# Substitutions in a minibinder against 2-hydroxychromene-2-carboxylate isomerase

The surface this binder covers on bacterial 2-hydroxychromene-2-carboxylate isomerase is built from helices and loops, with hydrophobic side chains lying among polar and charged ones. The 76-residue minibinder meets it mainly through its second and third helices.

Target sequence: METLDFIFDFGSPNAYLVHKVLPEFKLVNNIHINYIPCLLGGIFKQTNNRSPMEAFANILGKSDYENLEMKRFIEKHKINNYNPNPFFPVNTLTLMRGAIVAHRENWLDNYIEAGFHHMWENPKNMGDPEVYKNAMLSSGFNSSDLLNKIQTNEVKEQLITNTRRAVEKGVFGVPTFFLEDQMFFGKERLTQIEAILTD

Starting binder: MTEEELKEKRESMLEEFKKDIEEMKKGGYDELDILQQEYLFDWFEFYAKQATPETFDEYMKKLNDLKNQFKKVIEQ

Structure prediction before any mutation:
């Protein structure tokens, strides 16, 4: 069974959209998805990239086209629960460190579903520690225990390592995928990956 | 509010945010803590520059949200 690495940050609406497509994608293609938490802000600063809104602000038509492509993706895949986060941009550092904890403790799948839900389905200001605590409690997690574990050096260092290794492999944004050593950037690349898998 | 009042508020908020990041660099914060705040400063600066006297309240809500998220991180 092939493995597709998925580099993600909960702060990316495009990563959320990929997450909603991946259940069908993995079933149809008989592939394992390896979710790799990385901090997008770290990737941007380490690659001298800029926020999409700043980068596109002076390019007539570019932002409108990106919104159209997002709408097309949502309609094609019938992603019915997406809601823009009114607090965007949200500081997702706590969310991403929580993903490291959940991965180490073997409940990452449940954490990912909750994190994306609270960011892009019932959107909240997840950069606020009290909002995070209450949101994760409402999802059934021991959020006080989670917040304590997020502060450990082991968790912080693992997210640093994940983020540094992604940049070393050429990652400059999310969502990004790896099939073996081949890099694919952007949600639209799932079609190319599927073509390779069925070749 | 006047254009000059807007300019003064914008500059003051940007300077305060930068000073807070410099304080973080003095200790207790890891590499990603710092890089994340620098990333959020880029957004804060972008929104601050988009504000006009007519849109001030809308953008100030966003700017205050970013600033409050930052303050809560450095207070922990």
């Amino acid at each position: 069974m092939e493995t597709l690495d998925f580099i993600f940050d909960f702060g990316s609406p495009n990563a959320y959209l990929v997450h909603k497509v991946l259940p069908e994608f993995k079933l149809v293609n008989n592939i394992h998805i390896n979710y790799i938490p990385c901090l997008l802000g770290g990737i941007f600063k380490q690659t001298n990239n800029r926020s999409p809104m700043e980068a596109f602000a002076n390019i007539l038509g570019k932002s409108d086209y990106e919104n159209l492509e997002m709408k097309r993706f949502i309609e094609k895949h019938k992603i019915n629960n997406y809601n823009p986060n009114p607090f965007f941009p949200v500081n997702t550092l706590t969310l991403m460190r929580g993903a490291i904890v959940a991965h180490r403790e073997n409940w990452l799948d449940n954490y990912i579903e909750a994190g994306f839900h609270h960011m892009w389905e019932n959107p909240k200001n997840m950069g606020d520690p009290e909002v995070y605590k209450n949101a994760m409690l409402s999802s059934g997690f021991n959020s006080s225990d989670l917040l304590n574990k997020i502060q450990t050096n082991e968790v912080k260092e693992q997210l640093i390592t994940n983020t540094r290794r992604a940049v070393e492999k050429g990652v400059f944004g999310v969502p990004t995928f790896f099939l073996e050593d081949q890099m694919f950037f952007g949600k639209e690349r799932l079609t190319q990956i599927e073509a390779i898998l069925t070749d | 509010m006047t254009e000059e009042e807007l300019k003064e508020k914008r500059e003051s908020m940007l300077e305060e945010f930068k000073k807070d990041i410099e304080e973080m660099k003095k200790g207790g914060y890891d590499e990603l803590d710092i890089l994340q705040q620098e990333y959020l400063f880029d957004w804060f600066e972008f929104y601050a520059k988009q504000a006009t006297p007519e849109t001030f309240d809308e953008y100030m809500k966003k700017l205050n949200d970013l600033k409050n998220q930052f303050k809560k991180v450095i207070e922990q």

All structures and binding effects here are computed, not measured, and may be mistaken. Each design is made from, and compared with, the parent sequence, meaning the best one so far.

## p.Tyr39Ser + p.Asp65Tyr

Q: What happens when the binder's Tyr39, on helix 2, becomes serine and its Asp65, on helix 3, becomes tyrosine?

A: The design is a better predicted binder. Ser39 keeps the contacts with target Gly41 and Lys45 but gives up Phe44. Where Asp65 only grazes target Phe87, Tyr65 lies against Phe87 and Asn125, hydrogen-bonding to Asn125 and the Phe87 backbone. A ring with a hydroxyl plausibly suits this mixed patch, though either substitution could explain the gain. Both enter the parent sequence.

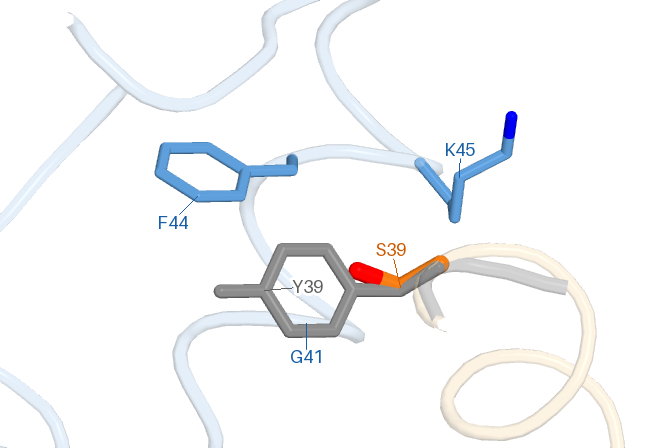
The p.Tyr39Ser substitution, old side chain gray and new orange, with target Gly41, Phe44 and Lys45 in blue. Throughout, dashed lines are the polar contacts of just the one model drawn; the text goes by what most predictions agree on, which may be fewer bonds.

## p.Asp42Ser + p.Phe46Met

Q: How does the binder fare with serine for Asp42 and methionine for Phe46, both on helix 2?

A: It is about as likely to bind, by the model, so the parent sequence stays. Position 42 trades a salt bridge with target Lys45 for a hydrogen bond to Glu54. The flexible Met46 keeps target Glu54 and Ala57 and adds Met53. Gains and losses may cancel.

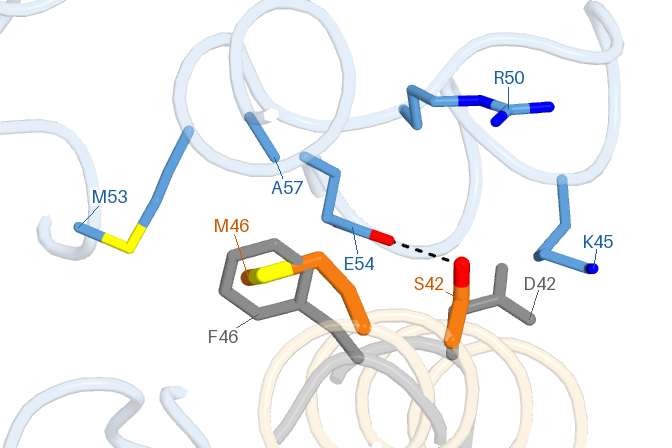
The p.Asp42Ser + p.Phe46Met pair with target Lys45, Met53, Glu54 and Ala57.

## p.Gln76Glu

Q: Does glutamate in place of the binder's terminal Gln76 matter?

A: Predicted binding is essentially unchanged, and the substitution is not kept. Gln76 rests on target Pro129, whereas Glu76 has no lasting contact, suggesting that this chain end contributes little.

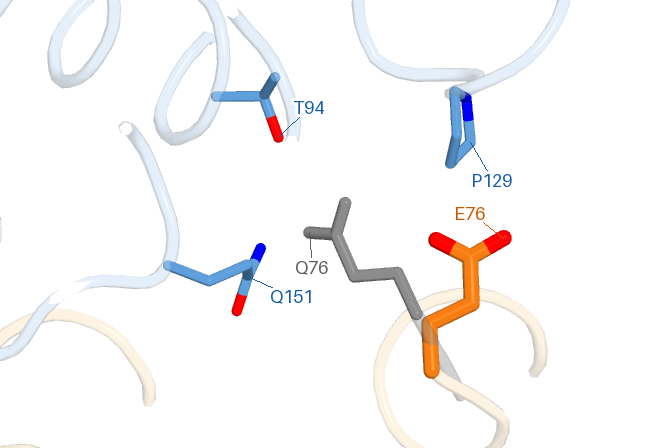
The p.Gln76Glu site with target Thr94, Pro129 and Gln151.

## p.Tyr65Asn

Q: What if asparagine replaces the binder's Tyr65 on helix 3?

A: This is a poorer predicted binder, so Tyr65 stays. Asn65 still hydrogen-bonds to target Asn125, but loses the packing against Phe87 and Asn125 and the bond to the Phe87 backbone. A short amide apparently cannot stand in for the ring's broad surface.

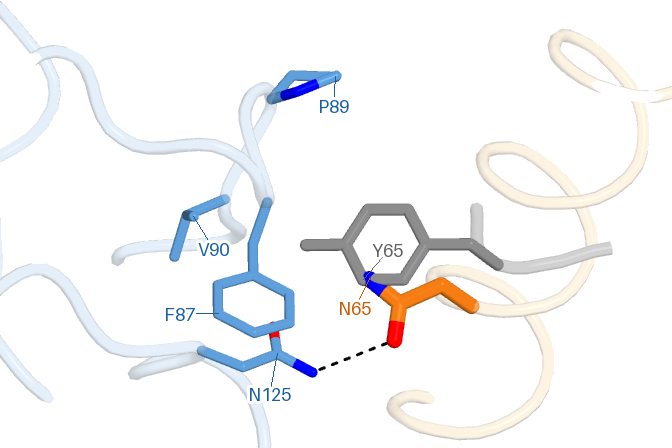
The p.Tyr65Asn site with target Phe87, Pro89, Val90 and Asn125.

## p.Asp30Glu + p.Leu32Tyr

Q: What follows when the binder's loop residue Asp30 becomes glutamate and Leu32, early in helix 2, becomes tyrosine?

A: By the model, the design is far less likely to bind, and it is dropped. Glu30 loses the salt bridge to target Arg97 and sits near the similarly charged Glu157. Leu32 nestles among target Leu39, Leu159, Ile160 and Thr163; Tyr32 leaves both leucines and reaches Gly42, Gln46 and Arg164. Charge repulsion, a disrupted hydrophobic fit or both could be responsible.

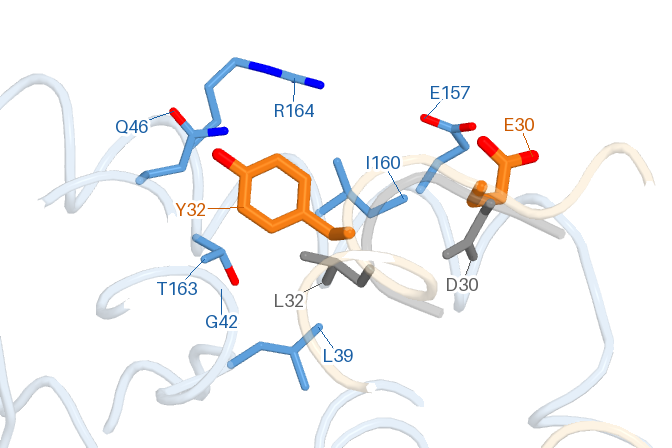
The p.Asp30Glu + p.Leu32Tyr pair with target Leu39, Gln46, Glu157, Ile160 and Arg164.

## p.Asp33Gly + p.Gln36Arg

Q: How do glycine for Asp33 and arginine for Gln36 play out on binder helix 2?

A: They make a much poorer predicted binder, and neither is kept. Gly33 loses the salt bridge to target Arg97 and only brushes Leu93. Arg36 preserves glutamine's contacts with target Leu39 and Asn91, hydrogen bond included. The missing charge pair and glycine's tendency to loosen helices are plausible causes, but arginine's bulk and charge may also contribute.

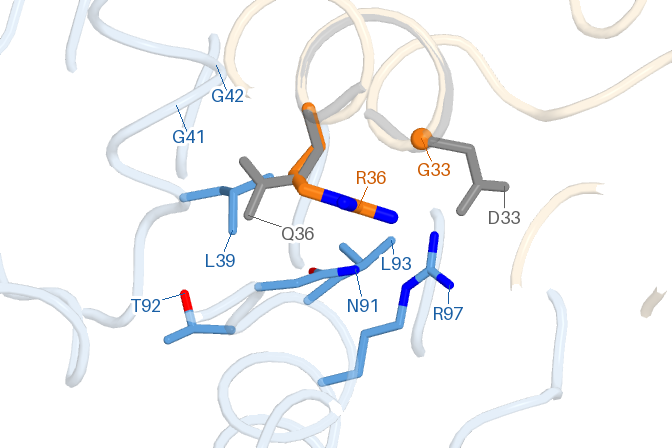
The p.Asp33Gly + p.Gln36Arg pair with target Leu39, Asn91, Leu93 and Arg97.

## p.Ser39Asn

Q: What does asparagine do in place of Ser39, midway along binder helix 2?

A: It leaves predicted binding about level, and Ser39 remains. Both residues touch target Gly41 and Lys45, so either compact polar side chain seems to fit.

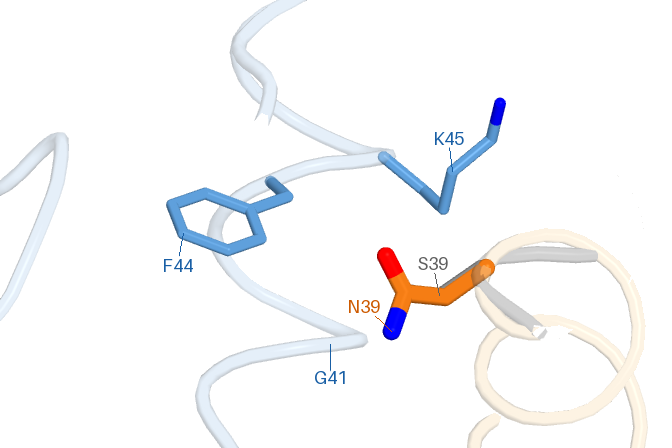
The p.Ser39Asn site with target Gly41, Phe44 and Lys45.

## p.Trp43Leu + p.Tyr47Phe

Q: What comes of changing Trp43 to leucine and Tyr47 to phenylalanine, a turn apart on binder helix 2?

A: The result is less likely to bind, by the model, and is set aside. Trp43 spans target Ser51, Met53, Glu54, Phe88 and Pro89, while Leu43 reaches only Glu54 and Pro89. Phe47 settles against target Met53, Phe88 and Pro89, which Tyr47 merely skims, but apparently does not make up the difference.

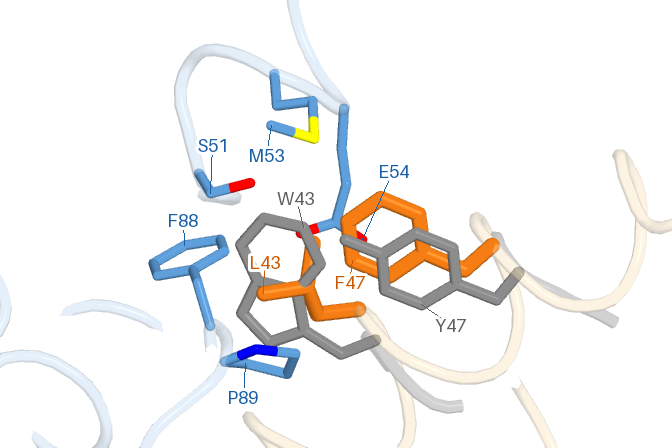
The p.Trp43Leu + p.Tyr47Phe pair with target Ser51, Met53, Glu54, Phe88 and Pro89.

## p.Trp43Leu

Q: And what if the binder's Trp43 becomes leucine on its own?

A: The design is again a poorer predicted binder, so Trp43 stays. Leucine loses target Ser51, Met53 and Phe88 as before. This substitution is thus enough to cause a decline, probably because leucine cannot cover the surface that tryptophan's wide, flat ring system does.

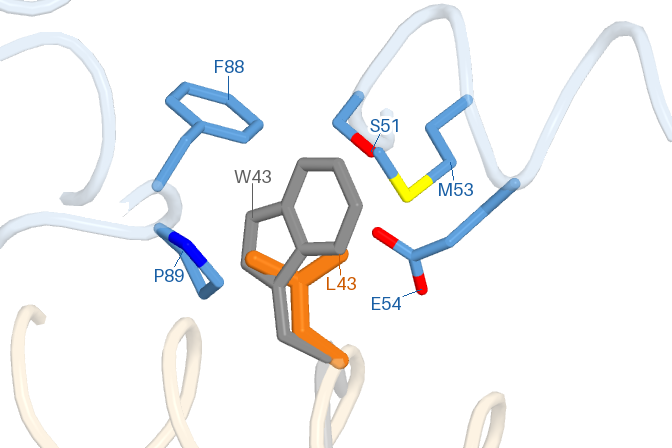
The p.Trp43Leu site with target Ser51, Met53, Glu54, Phe88 and Pro89.

## p.Glu38Leu

Q: What is the effect of exchanging Glu38 for leucine on binder helix 2?

A: Modelled binding is much the same, and the parent sequence stands. Either side chain leans on target Lys45, which suggests that this contact does not depend on a negative charge.

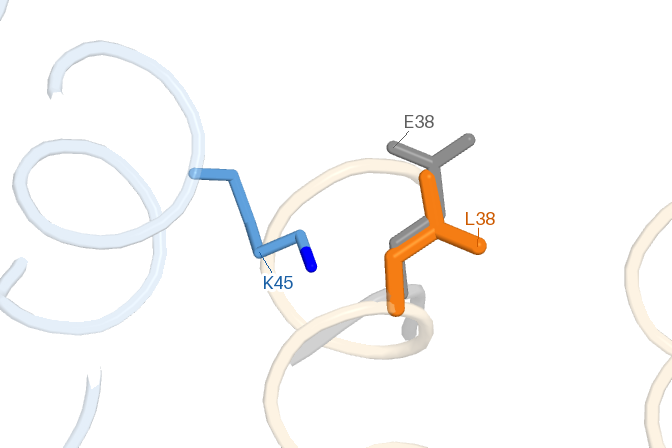
The p.Glu38Leu site with target Lys45.

## p.Tyr65Arg

Q: How does arginine compare with tyrosine at binder position 65?

A: It gives a poorer predicted binder and is not adopted. Arg65 lies against target Phe87, but loses the bond to its backbone and all contact with Asn125. Asparagine keeps a hydrogen bond here and arginine some packing; tyrosine's advantage probably lies in supplying both.

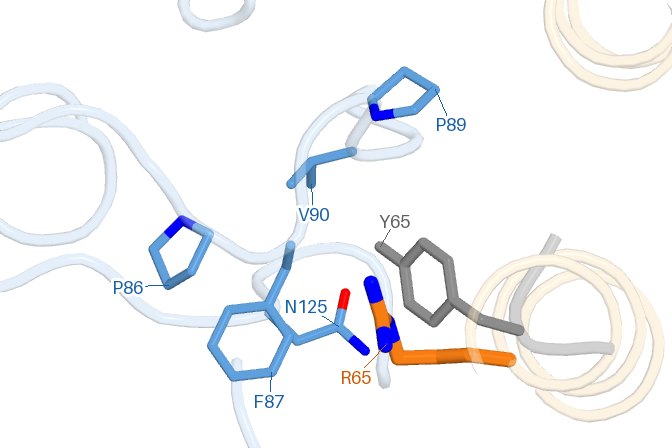
The p.Tyr65Arg site with target Pro86, Phe87, Pro89 and Asn125.

## p.Asp30Gln + p.Trp43Tyr

Q: What happens with glutamine for Asp30 in the binder's loop and tyrosine for Trp43 on helix 2?

A: The model makes this design less likely to bind, and neither substitution carries forward. Neutral Gln30 replaces the salt bridge to target Arg97 with hydrogen bonds to Arg97 and the Lys156 backbone. Tyr43 keeps tryptophan's target contacts except Glu54. The lost charge or the smaller ring could each be costly, and the pair does not separate them.

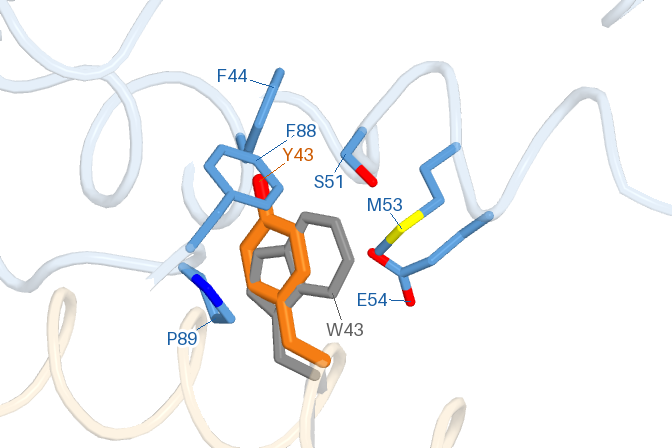
The p.Trp43Tyr site with target Ser51, Met53, Glu54, Phe88 and Pro89.

## p.Gln36His

Q: What if histidine takes the place of Gln36 on binder helix 2?

A: A far poorer predicted binder results, so Gln36 is retained. His36 still touches target Leu39, but neither packs against nor hydrogen-bonds to Asn91. The stiffer ring probably cannot place its polar atoms where glutamine's amide reaches. Arginine does reach target Asn91 in the earlier pair, but the accompanying p.Asp33Gly obscures its own effect.

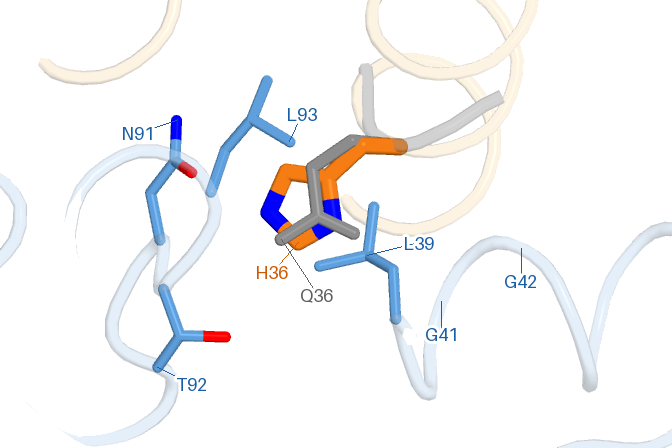
The p.Gln36His site with target Leu39, Gly41, Gly42 and Asn91.

## p.Phe46Ala

Q: How does the binder respond when Phe46, on helix 2, becomes alanine?

A: It is more likely to bind, by the model, and Ala46 joins Ser39 and Tyr65 in the parent sequence. Phe46 contacts target Glu54 and Ala57, whereas Ala46 contacts Met53 and Glu54. Elsewhere, binder Glu31 gains a hydrogen bond to target Gln46, and binder Lys62 one to the backbone of target Pro86.

A small, helix-favoring residue may let the binder seat differently. The contacts do not fully explain the gain, however: binder Trp43 loses some packing, and binder Asp42 approaches the like charge of target Glu54.

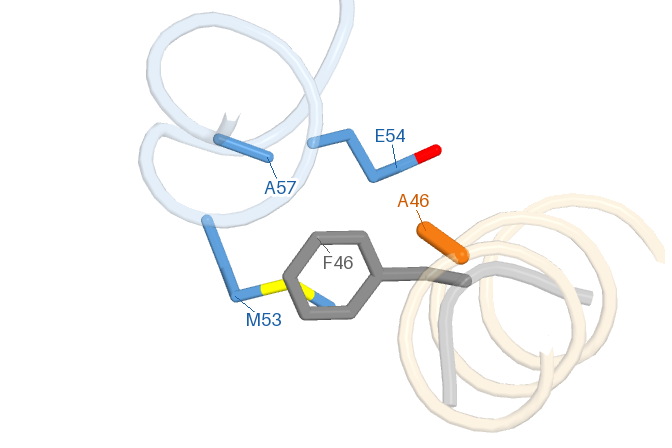
The p.Phe46Ala site with target Met53, Glu54 and Ala57.

## p.Lys72Ser

Q: What does serine do in place of Lys72, late in binder helix 3?

A: It yields a poorer predicted binder, and Lys72 stays. Lysine lies along target Asp128 and forms a salt bridge with it, while serine scarcely reaches Pro129. Length and positive charge likely matter at this acidic spot.

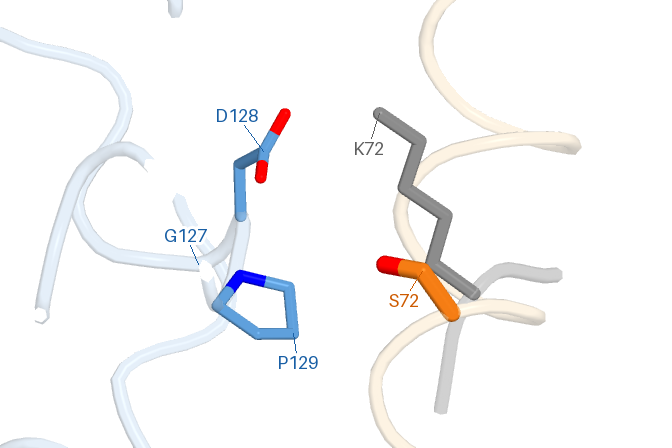
The p.Lys72Ser site with target Gly127, Asp128 and Pro129.

## p.Asn64Glu

Q: Does the prediction shift when Asn64 becomes glutamate on binder helix 3?

A: The design is a comparable predicted binder and is not carried forward. Neither residue makes sustained contact with the target, which probably explains the indifference.

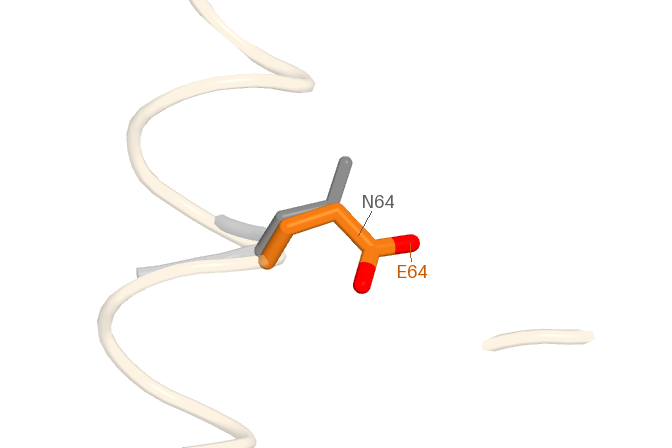
The p.Asn64Glu site, with no target residue near enough to draw.

## p.Ser39Tyr

Q: With Ala46 and Tyr65 in place, what if binder position 39 returns to tyrosine?

A: By the model, the design is less likely to bind, so Ser39 stays. Tyrosine regains target Phe44 alongside Gly41 and Lys45, but binder Ala46 loses its packing against target Glu54, as does binder Lys72 against target Asp128. The bulky ring may shift the binder's seating. Together with the neutral asparagine result, this suggests that compactness helps here.

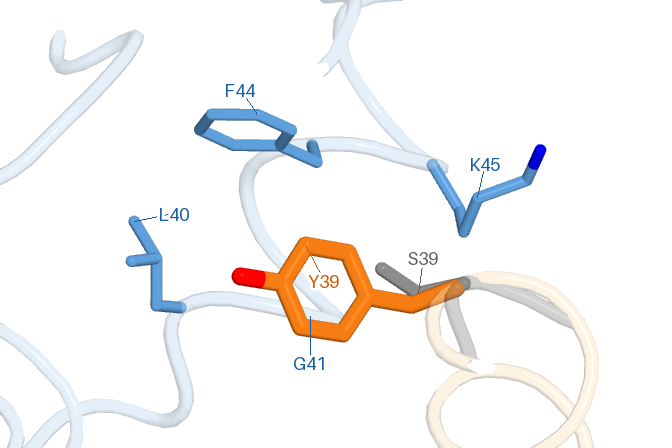
The p.Ser39Tyr site with target Leu40, Gly41, Phe44 and Lys45.

## p.Glu31Gln

Q: What follows from turning Glu31, at the start of binder helix 2, into glutamine?

A: Predicted binding holds about steady, and the parent sequence is unchanged. Glu31 forms a salt bridge with target Arg164, hydrogen-bonds to Gln46 and rests on Ile160; Gln31 only grazes the latter two. The contacts do not explain why this loss costs so little.

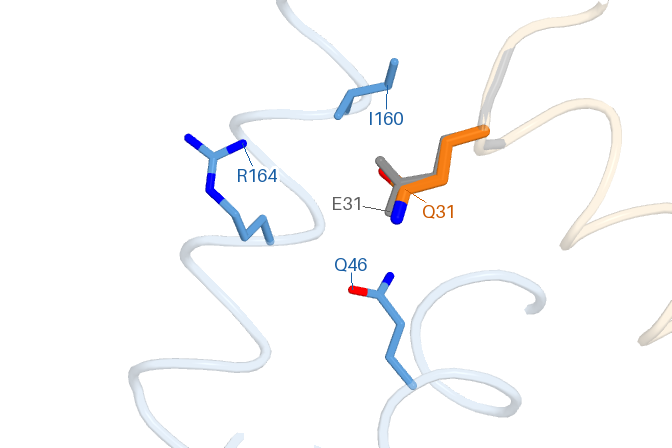
The p.Glu31Gln site with target Gln46, Ile160 and Arg164.

## What this target wants from a binder

The best design overall carries p.Tyr39Ser + p.Phe46Ala + p.Asp65Tyr. It is a better predicted binder than the start, with a confidently modelled interface.

Final binder: MTEEELKEKRESMLEEFKKDIEEMKKGGYDELDILQQESLFDWFEAYAKQATPETFDEYMKKLNYLKNQFKKVIEQ

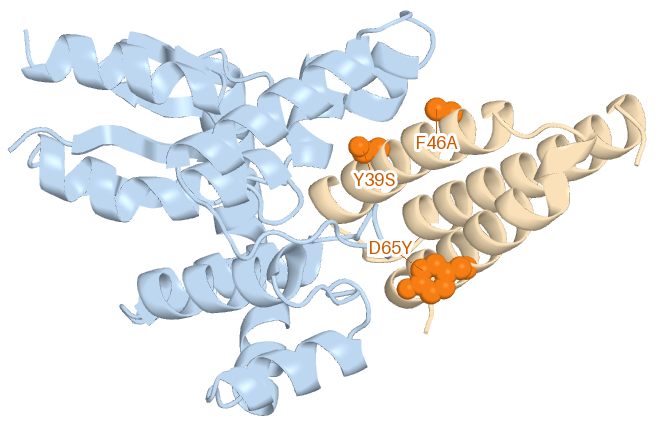
The final complex, target pale blue and binder pale orange, with side chains that differ from the start as orange spheres.

The predictions favor a binder with glutamine at 36 to hydrogen-bond with target Asn91, and tryptophan at 43 to cover target Met53, Phe88 and Pro89. On helix 3, they favor tyrosine at 65, combining packing and hydrogen bonding at target Phe87 and Asn125, and lysine at 72 opposite target Asp128. They also support keeping binder Asp30 and Asp33 against target Arg97, and binder Leu32 in its hydrophobic patch, although that evidence comes only from paired substitutions.

Small side chains are favored at binder positions 39 and 46, while 31, 38, 64 and 76 tolerate the substitutions tried. By the model, the things to avoid in the binder are aromatic bulk at 39 and 46, histidine at 36, leucine at 43, a residue at 65 that does only part of tyrosine's job, and loss of the charge pairs with target Arg97 and Asp128.